# A nanobody against a Marinomonas putative endonuclease

Target, a putative endonuclease from Marinomonas: MTDSRQIAVANKTDTNWSLYIIKTRLNTLYTGISTDVDRRFKEHSGDSKKAARYLRGKGPLELVWQHPVGSKREALMIESRIKKLNRRQKQGLIDGQMDPISLLN

Starting nanobody (both chains are numbered sequentially): QVQLVESGGGLVQAGGSLRLSCAASGSILSISSFGWYRQAPGKQREVVATSIPSGYTQYADSVKGRFTISRDNDKNTVDLQMNNLKPEDTADYYCRALVRLSSGLNRNYWGQGTQVTVSS

Folding the sequences together gives this model.
Amino acid sequence: MTDSRQIAVANKTDTNWSLYIIKTRLNTLYTGISTDVDRRFKEHSGDSKKAARYLRGKGPLELVWQHPVGSKREALMIESRIKKLNRRQKQGLIDGQMDPISLLN
Amino acid sequence: QVQLVESGGGLVQAGGSLRLSCAASGSILSISSFGWYRQAPGKQREVVATSIPSGYTQYADSVKGRFTISRDNDKNTVDLQMNNLKPEDTADYYCRALVRLSSGLNRNYWGQGTQVTVSS
């Protein structure tokens, strides 16, 4: 086992996933995950093929929350839990009333 | 603790210009998003412009081409240059910041607001 191979594996992006929430002009909320929230937000805002269908044409978009997580698996699990929250609960997350990592429990 | 302070509001004739400024201070690791918002009497607060760290911006259709948002990540400030002002721009203007705190938590903060009045 060589240091260069382990360094290369350790530098993969699997530990850099973040959660984010976008608010639309219509006051609706969209939850997503990304390793680069700024890039993903630009993609959504540009109304390109890369934009989520839900967000197309609903600009201006607002990035109202983001939070680092770690692995993609953890990010997907938390994303799924956030999507099941009602509006009041999502607002609580946005306002800093709840730690998103606790949703893994 | 984080505080946002707006400045630069006032009374201006239609066609004139104003520059709003918002400074964020306190225990801040970074700011992921800045926004300017406005609320006219009897109306809901609406987004005017937003900016993220890369400098990417979004504008309400009603202000595109007239308003420019800019941010200074080193000073944790955001400005709104408002040109060719119209009476319809009359409102209280608020700054918002999505702040990553020294604790690692992310939270939105709002300023107290600054009044802009555009006379016809």

Nothing here was measured: every structure and every effect on binding is a prediction.

## CDR3 and CDR2

Per the model, the binder mutations Arg96Ile + Gly104Leu probably lower affinity sharply. Arg96 hydrogen-bonds to the backbone of target Leu63, which an isoleucine side chain cannot do, while Gly104 only grazes target His67. The candidate has no reliable docking, so new contacts cannot be read.

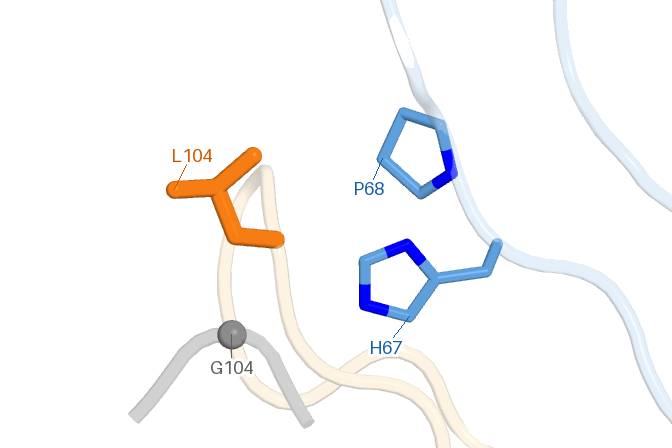
Gly104Leu near target His67 and Pro68, with the old side chain gray, the new one orange and the target blue. Dashes in these pictures mark polar contacts in a single prediction; the text follows the consensus of the predictions, so the two can differ.

When it comes to Thr50Tyr + Ile52Lys + Tyr56Lys, predicted binding gets much worse. Thr50 skims target Leu61 and Glu62, Ile52 rests against target Asp38 and Phe41, and Tyr56 covers target Phe41, Lys42 and Ser45. No dependable complex forms, perhaps because lysines suit a phenyl ring and a neighboring positive charge poorly.

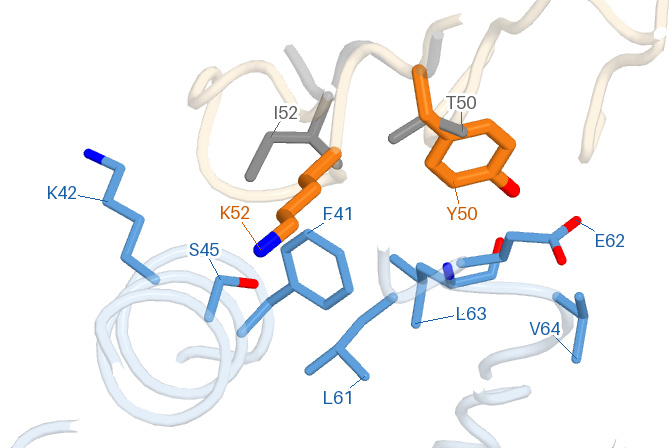
Ile52Lys + Thr50Tyr laid onto the earlier pose, near target Phe41, Leu61 and Glu62.

Ser54Ala + Gly104Arg renders the binder far less sticky in the model. Alanine lacks the hydroxyl that bonds Ser54 to target Lys42, and arginine adds bulk and charge beside target His67. Either could explain the uncertain docking.

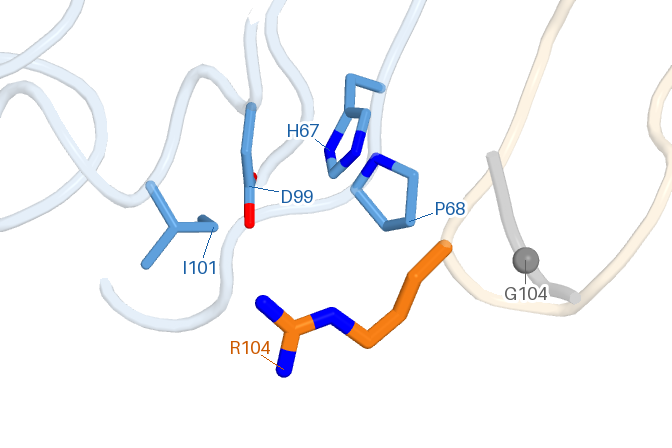
Gly104Arg near target His67, Pro68 and Asp99.

## The target strand around Leu63 and Val64

The takeaway for Ser33Asp + Asn108Lys is that predicted binding deteriorates badly. Ser33 and Asn108 hydrogen-bond to the backbone of target Leu63 and Val64, respectively. No credible pose remains, and one possible cause is repulsion between Asp33 and target Glu62.

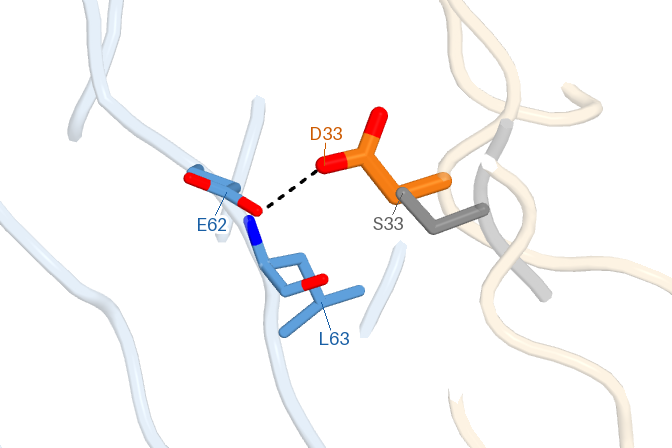
Ser33Asp near target Glu62 and Leu63.

The Ser32Leu + Leu98Val candidate is predicted to bind far more weakly than the current lead, still the starting design. Leucine cannot reproduce the hydrogen bond from Ser32 to target Gln66, and the shorter valine may not reach target Val64 and Trp65 as Leu98 does. Its placement is unresolved.

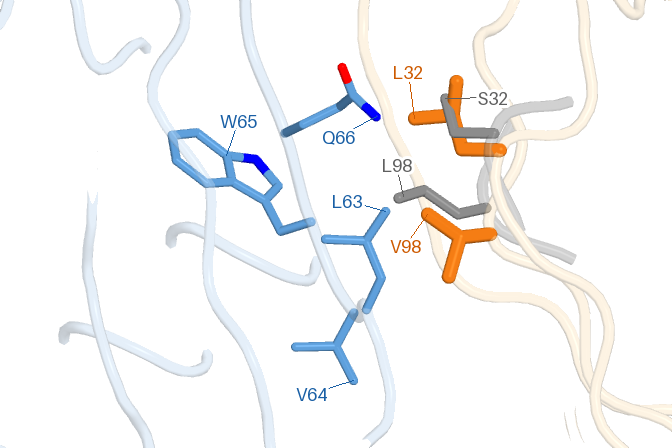
Leu98Val + Ser32Leu beside target Val64, Trp65 and Gln66.

With Thr50Ile + Leu98Asn installed, the nanobody is expected to be a much inferior binder, with no settled position. Thr50 makes little contact to lose, whereas Asn98 offers a polar amide to target Val64 and Trp65, plausibly a poor substitute for leucine's hydrocarbon.

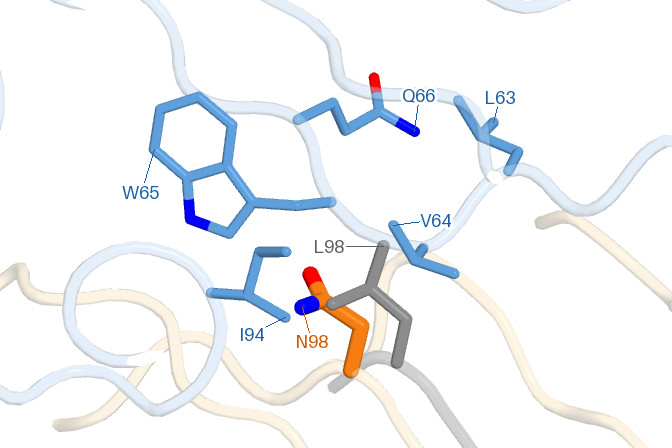
Leu98Asn near target Val64 and Trp65.

According to the model, Leu98Tyr + Arg100Gln probably cuts affinity steeply. Tyrosine may be too large for the site at target Val64 and Trp65, and glutamine shortens the side chain lying against target Pro68. Without a trustworthy pose, both remain guesses.

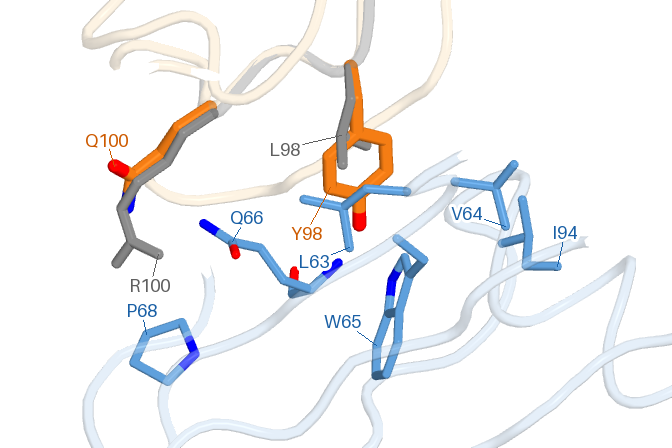
Leu98Tyr + Arg100Gln laid onto the earlier pose, near target Val64, Trp65 and Pro68.

## The Asp38 helix and the Gln66 backbone

As for Phe34Met + Ile52Thr, predicted binding gets better, and this candidate becomes the current lead. Residue 34 has no lasting target contact in either form. Threonine, branched like isoleucine, stays against target Asp38 and Phe41 and adds a hydrogen bond to Asp38.

Elsewhere, binder Leu105 meets target Asp99, Asn106 meets target His67, and Arg107 bonds to the backbone of target Asp95. Ser33 loses its bond to target Leu63, and Gln58 leaves target Pro60. Neither mutation can be credited alone.

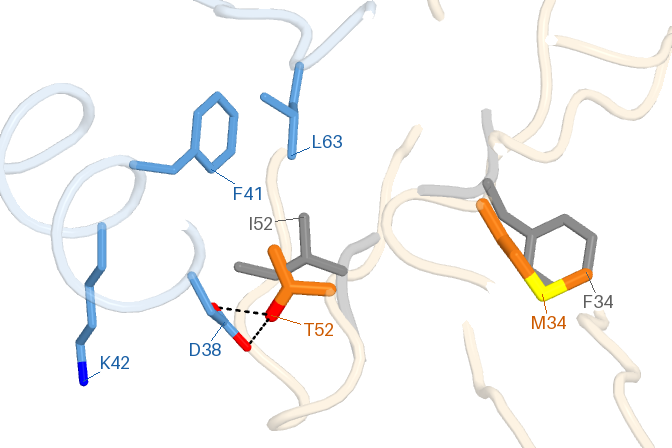
Ile52Thr + Phe34Met, with target Asp38, Phe41 and Leu63.

Gln58Asn + Asn106Thr makes the binder less sticky, by prediction. Asn58 keeps the bond to the backbone of target Leu61 but loses glutamine's contact with target Phe41 and Ser45. Thr106 gives up the bond to the backbone of target Gln66 and only brushes that region, while Arg107 loses its bond to target Asp95. These losses plausibly add up.

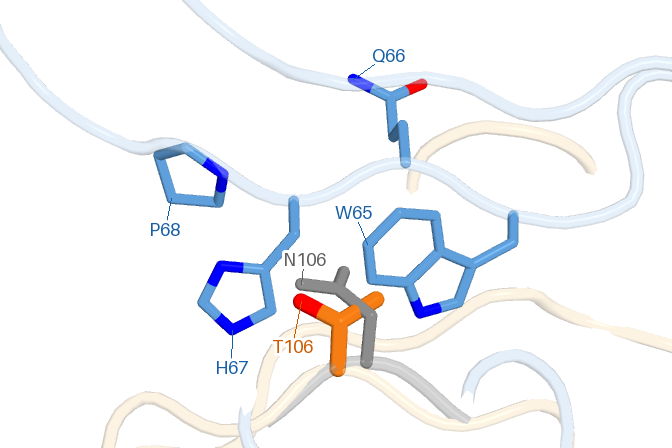
Asn106Thr near target Trp65, Gln66 and His67.

For Pro53Ser + Asn106Ser + Arg107Lys, the takeaway is that modelled binding improves, so all three join the current lead. Pro53 hardly reaches target Asp38, but serine hydrogen-bonds to it, and binder Ser54 now touches it too. Ser106 keeps the bond to the backbone of target Gln66, with less surrounding contact. Lys107 trades the bond to target Asp95 for contact with target Gly96.

Binder Ser33 and Val47 draw away from target Leu63 and Pro60, respectively. The new bond to Asp38 may outweigh these losses, though it is not tested alone.

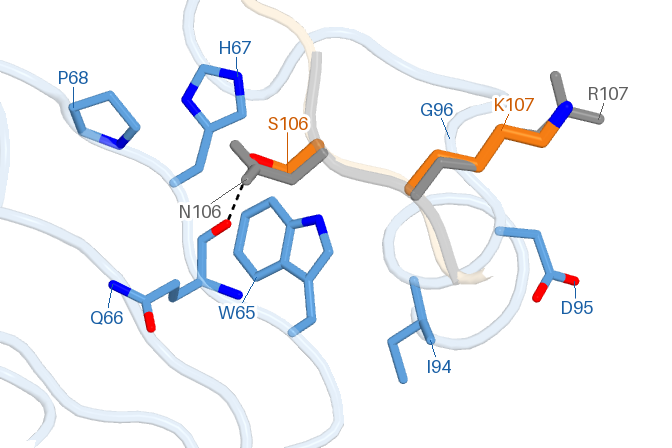
Asn106Ser + Arg107Lys near target Gln66, Asp95 and Gly96.

## CDR1 and the flanks of the site

The Ser33Glu + Thr52Leu candidate has far weaker predicted binding than the current lead and cannot be placed reliably. Ser33 now only skims target Leu63, but glutamate brings negative charge near target Glu62. Leucine also branches farther out than threonine and may fit target Asp38 and Phe41 less well.

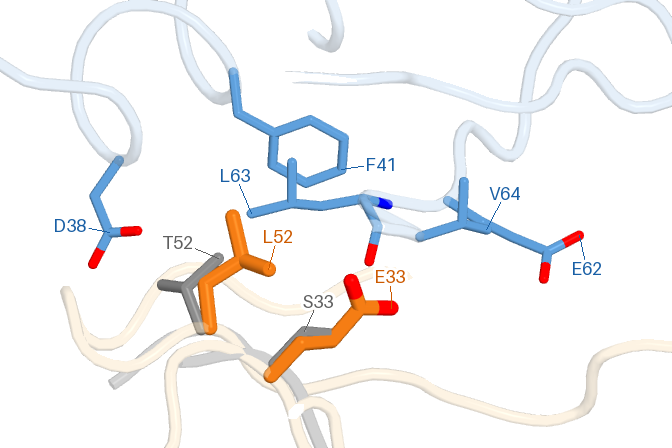
Thr52Leu + Ser33Glu laid onto the earlier pose, near target Asp38, Phe41 and Glu62.

Carrying Ser33Arg + Ser106Tyr, the nanobody is expected to prove a far poorer binder, again without a clear pose. Large side chains replace small ones beside target Leu63 and at the bond to the backbone of target Gln66. Candidates with either charge at 33 fare badly, so crowding may matter more than sign.

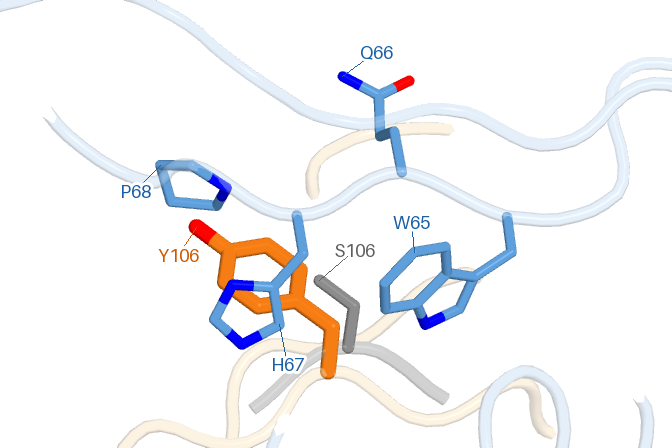
Ser106Tyr near target Gln66 and His67.

Per the model, Ser53Lys + Leu105Thr probably lowers affinity greatly and leaves the docking in doubt. Lysine could in principle pair with target Asp38, but may be too long to replace serine's close hydrogen bond. Threonine also shortens the side chain touching target Asp99.

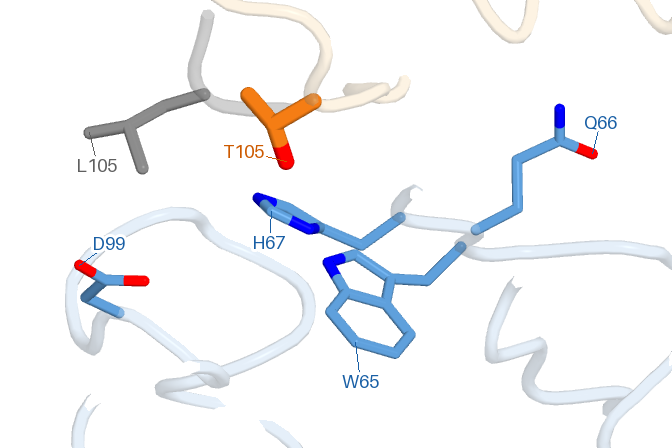
Leu105Thr near target His67 and Asp99.

With Arg100Asp + Lys107His, predicted binding gets much worse. Long, positive side chains lie against target Pro68 and Gly96, and their replacements may lack the reach or suit the nearby acidic target Asp95 and Asp99 less well. No firm pose emerges to distinguish these ideas.

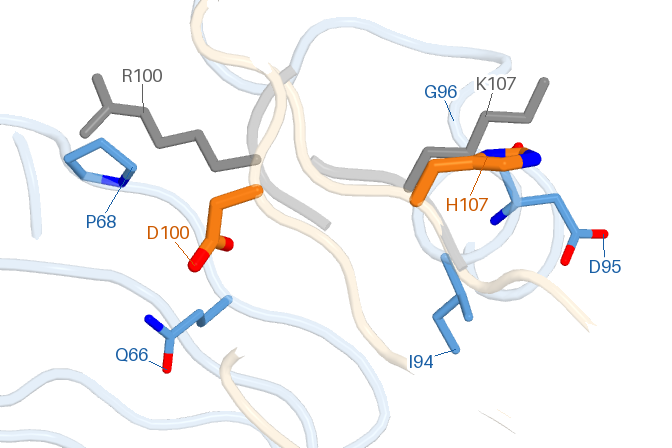
Lys107His + Arg100Asp near target Pro68, Asp95 and Gly96.

## Position 52 and the CDR3 loop

Thr52Ile + Ser102Arg renders the binder stickier in the model and passes into the current lead. The restored isoleucine touches target Leu63 as well as Asp38 and Phe41, and Gln58 regains target Pro60. With Ser53 bonding to target Asp38, a hydroxyl at 52 may be dispensable. Residue 102 makes no persistent contact before or after, so contacts cannot explain any part it plays.

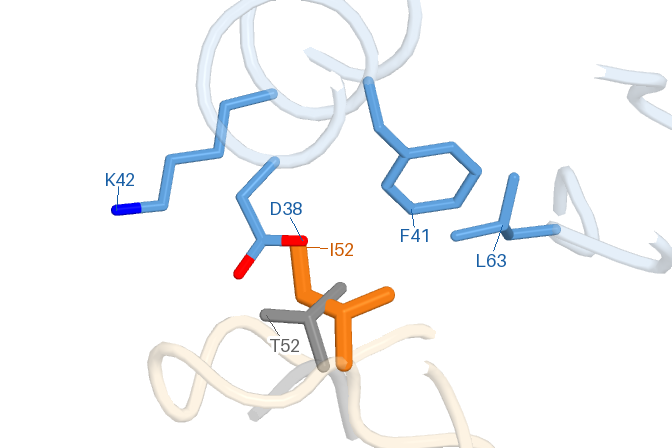
Thr52Ile near target Asp38, Phe41 and Leu63.

The takeaway for Leu98Asp + Arg100Asp + Gly104Phe is that computed binding deteriorates severely, with no convincing pose. Carboxylates replace the side chains against target Val64, Trp65 and Pro68, and such nonpolar surfaces would do little to repay their loss of water. Phenylalanine also adds bulk where Gly104's backbone now bonds to target His67.

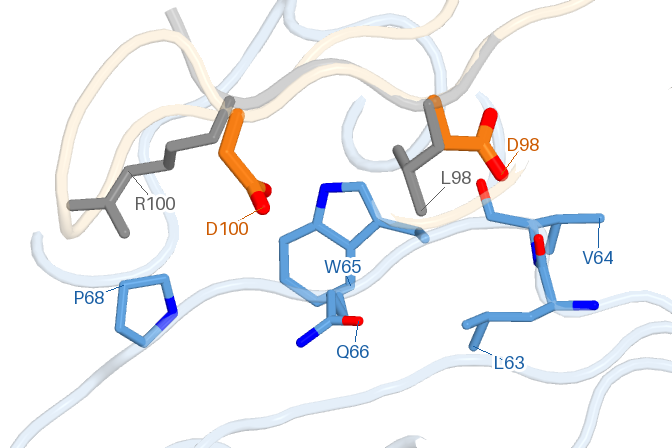
Leu98Asp + Arg100Asp laid onto the earlier pose, near target Val64, Trp65 and Pro68.

Predicted binding of the Arg96Gly + Leu98Gly candidate is far weaker than that of the current lead. The bond to the backbone of target Leu63 and the contact with target Val64 and Trp65 vanish. The binder docks differently, its new glycines merely grazing the target around Pro68, which suggests that the removed side chains help fix its position.

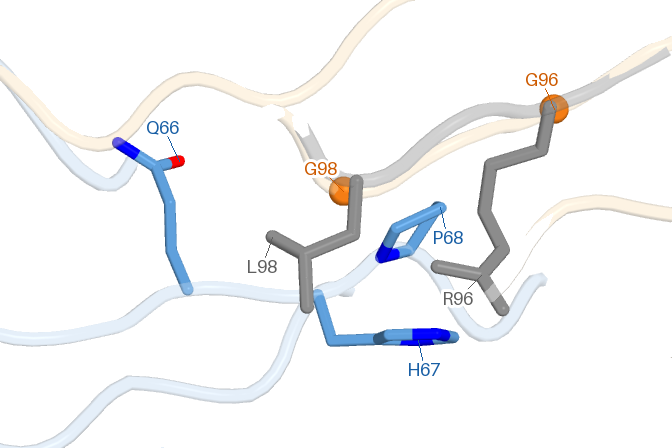
Leu98Gly + Arg96Gly, with the old binder laid onto the new pose near target Gln66, His67 and Pro68.

## CDR2 over Phe41

With Tyr56Gly + Gly104Leu in place, the model expects a much inferior binder. Tyr56 spans target Phe41, Lys42 and Ser45, whereas glycine scarcely reaches Lys42. Leu104 keeps the backbone bond to target His67 and adds contact there, so leucine can be accommodated.

Binder Ser33, Val47 and Ile52 gain contacts, but Ser106 loses its bond to target Gln66, and Leu105 and Lys107 leave target Gly96. Both the missing ring and the disturbed CDR3 may contribute.

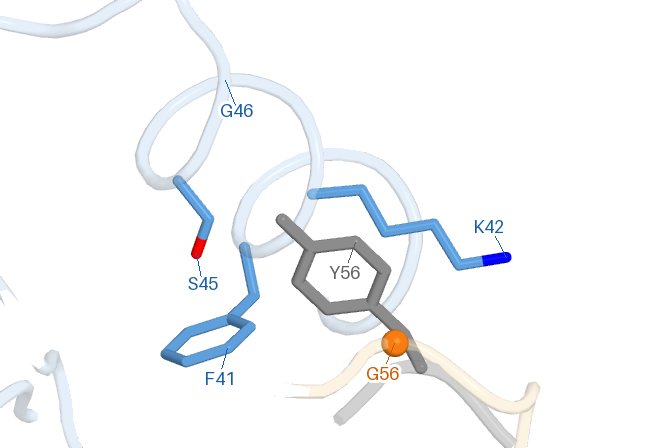
Tyr56Gly near target Phe41, Lys42 and Ser45.

By the model's estimate, Ser53Gly + Tyr56Val + Gln58Ser probably reduces affinity drastically, and the docking is indeterminate. Glycine removes the hydroxyl bonded to target Asp38, and valine offers target Phe41 less surface than tyrosine. Serine is probably too short to match Gln58, which touches target Phe41 and Pro60 and bonds to the backbone of target Leu61.

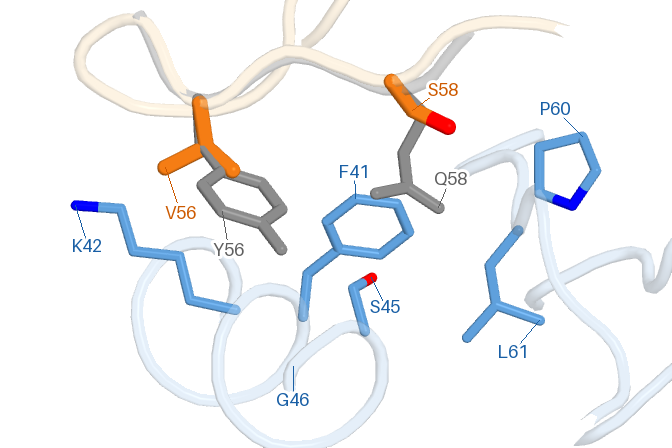
Gln58Ser + Tyr56Val laid onto the earlier pose, near target Phe41, Pro60 and Leu61.

## What this target wants

The best design carries Phe34Met + Pro53Ser + Ser102Arg + Asn106Ser + Arg107Lys, with isoleucine back at 52. Its interface is modelled with confidence, and its predicted binding is far better than at the start.

Final sequence: QVQLVESGGGLVQAGGSLRLSCAASGSILSISSMGWYRQAPGKQREVVATSISSGYTQYADSVKGRFTISRDNDKNTVDLQMNNLKPEDTADYYCRALVRLRSGLSKNYWGQGTQVTVSS

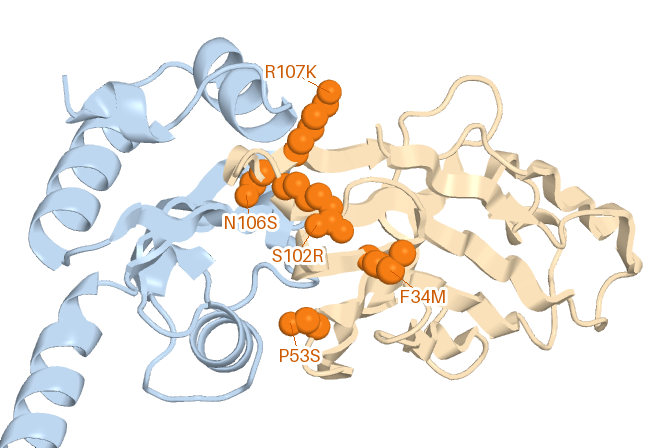
The final complex, with the target pale blue, the binder pale orange and the side chains that differ from the start as orange spheres.

Because mutations always come in groups, preferences at single positions are inferences. At the target's helix, the predictions favor compact, branched Ile52 or Thr52 and aromatic Tyr56 against target Phe41, with small hydroxyl-bearing Ser53 and Ser54 bonding to target Asp38.

Along the target's strand, they favor side chains that reach its backbone: binder Gln58 to Leu61, Arg96 to Leu63, Asn108 to Val64 and Ser106 to Gln66. Binder Ser32 and framework Tyr37 add bonds to target Gln66 and Glu62. Leu98 supplies a medium-sized nonpolar group for target Val64 and Trp65, Arg100 a long chain for target Pro68, and Leu105 and Lys107 cover target Gly96.

The predictions argue against charged or bulky residues at 33, lysines in CDR2, shorter side chains at 56, 58, 96 and 100, and every tested replacement of Leu98 or Gly104.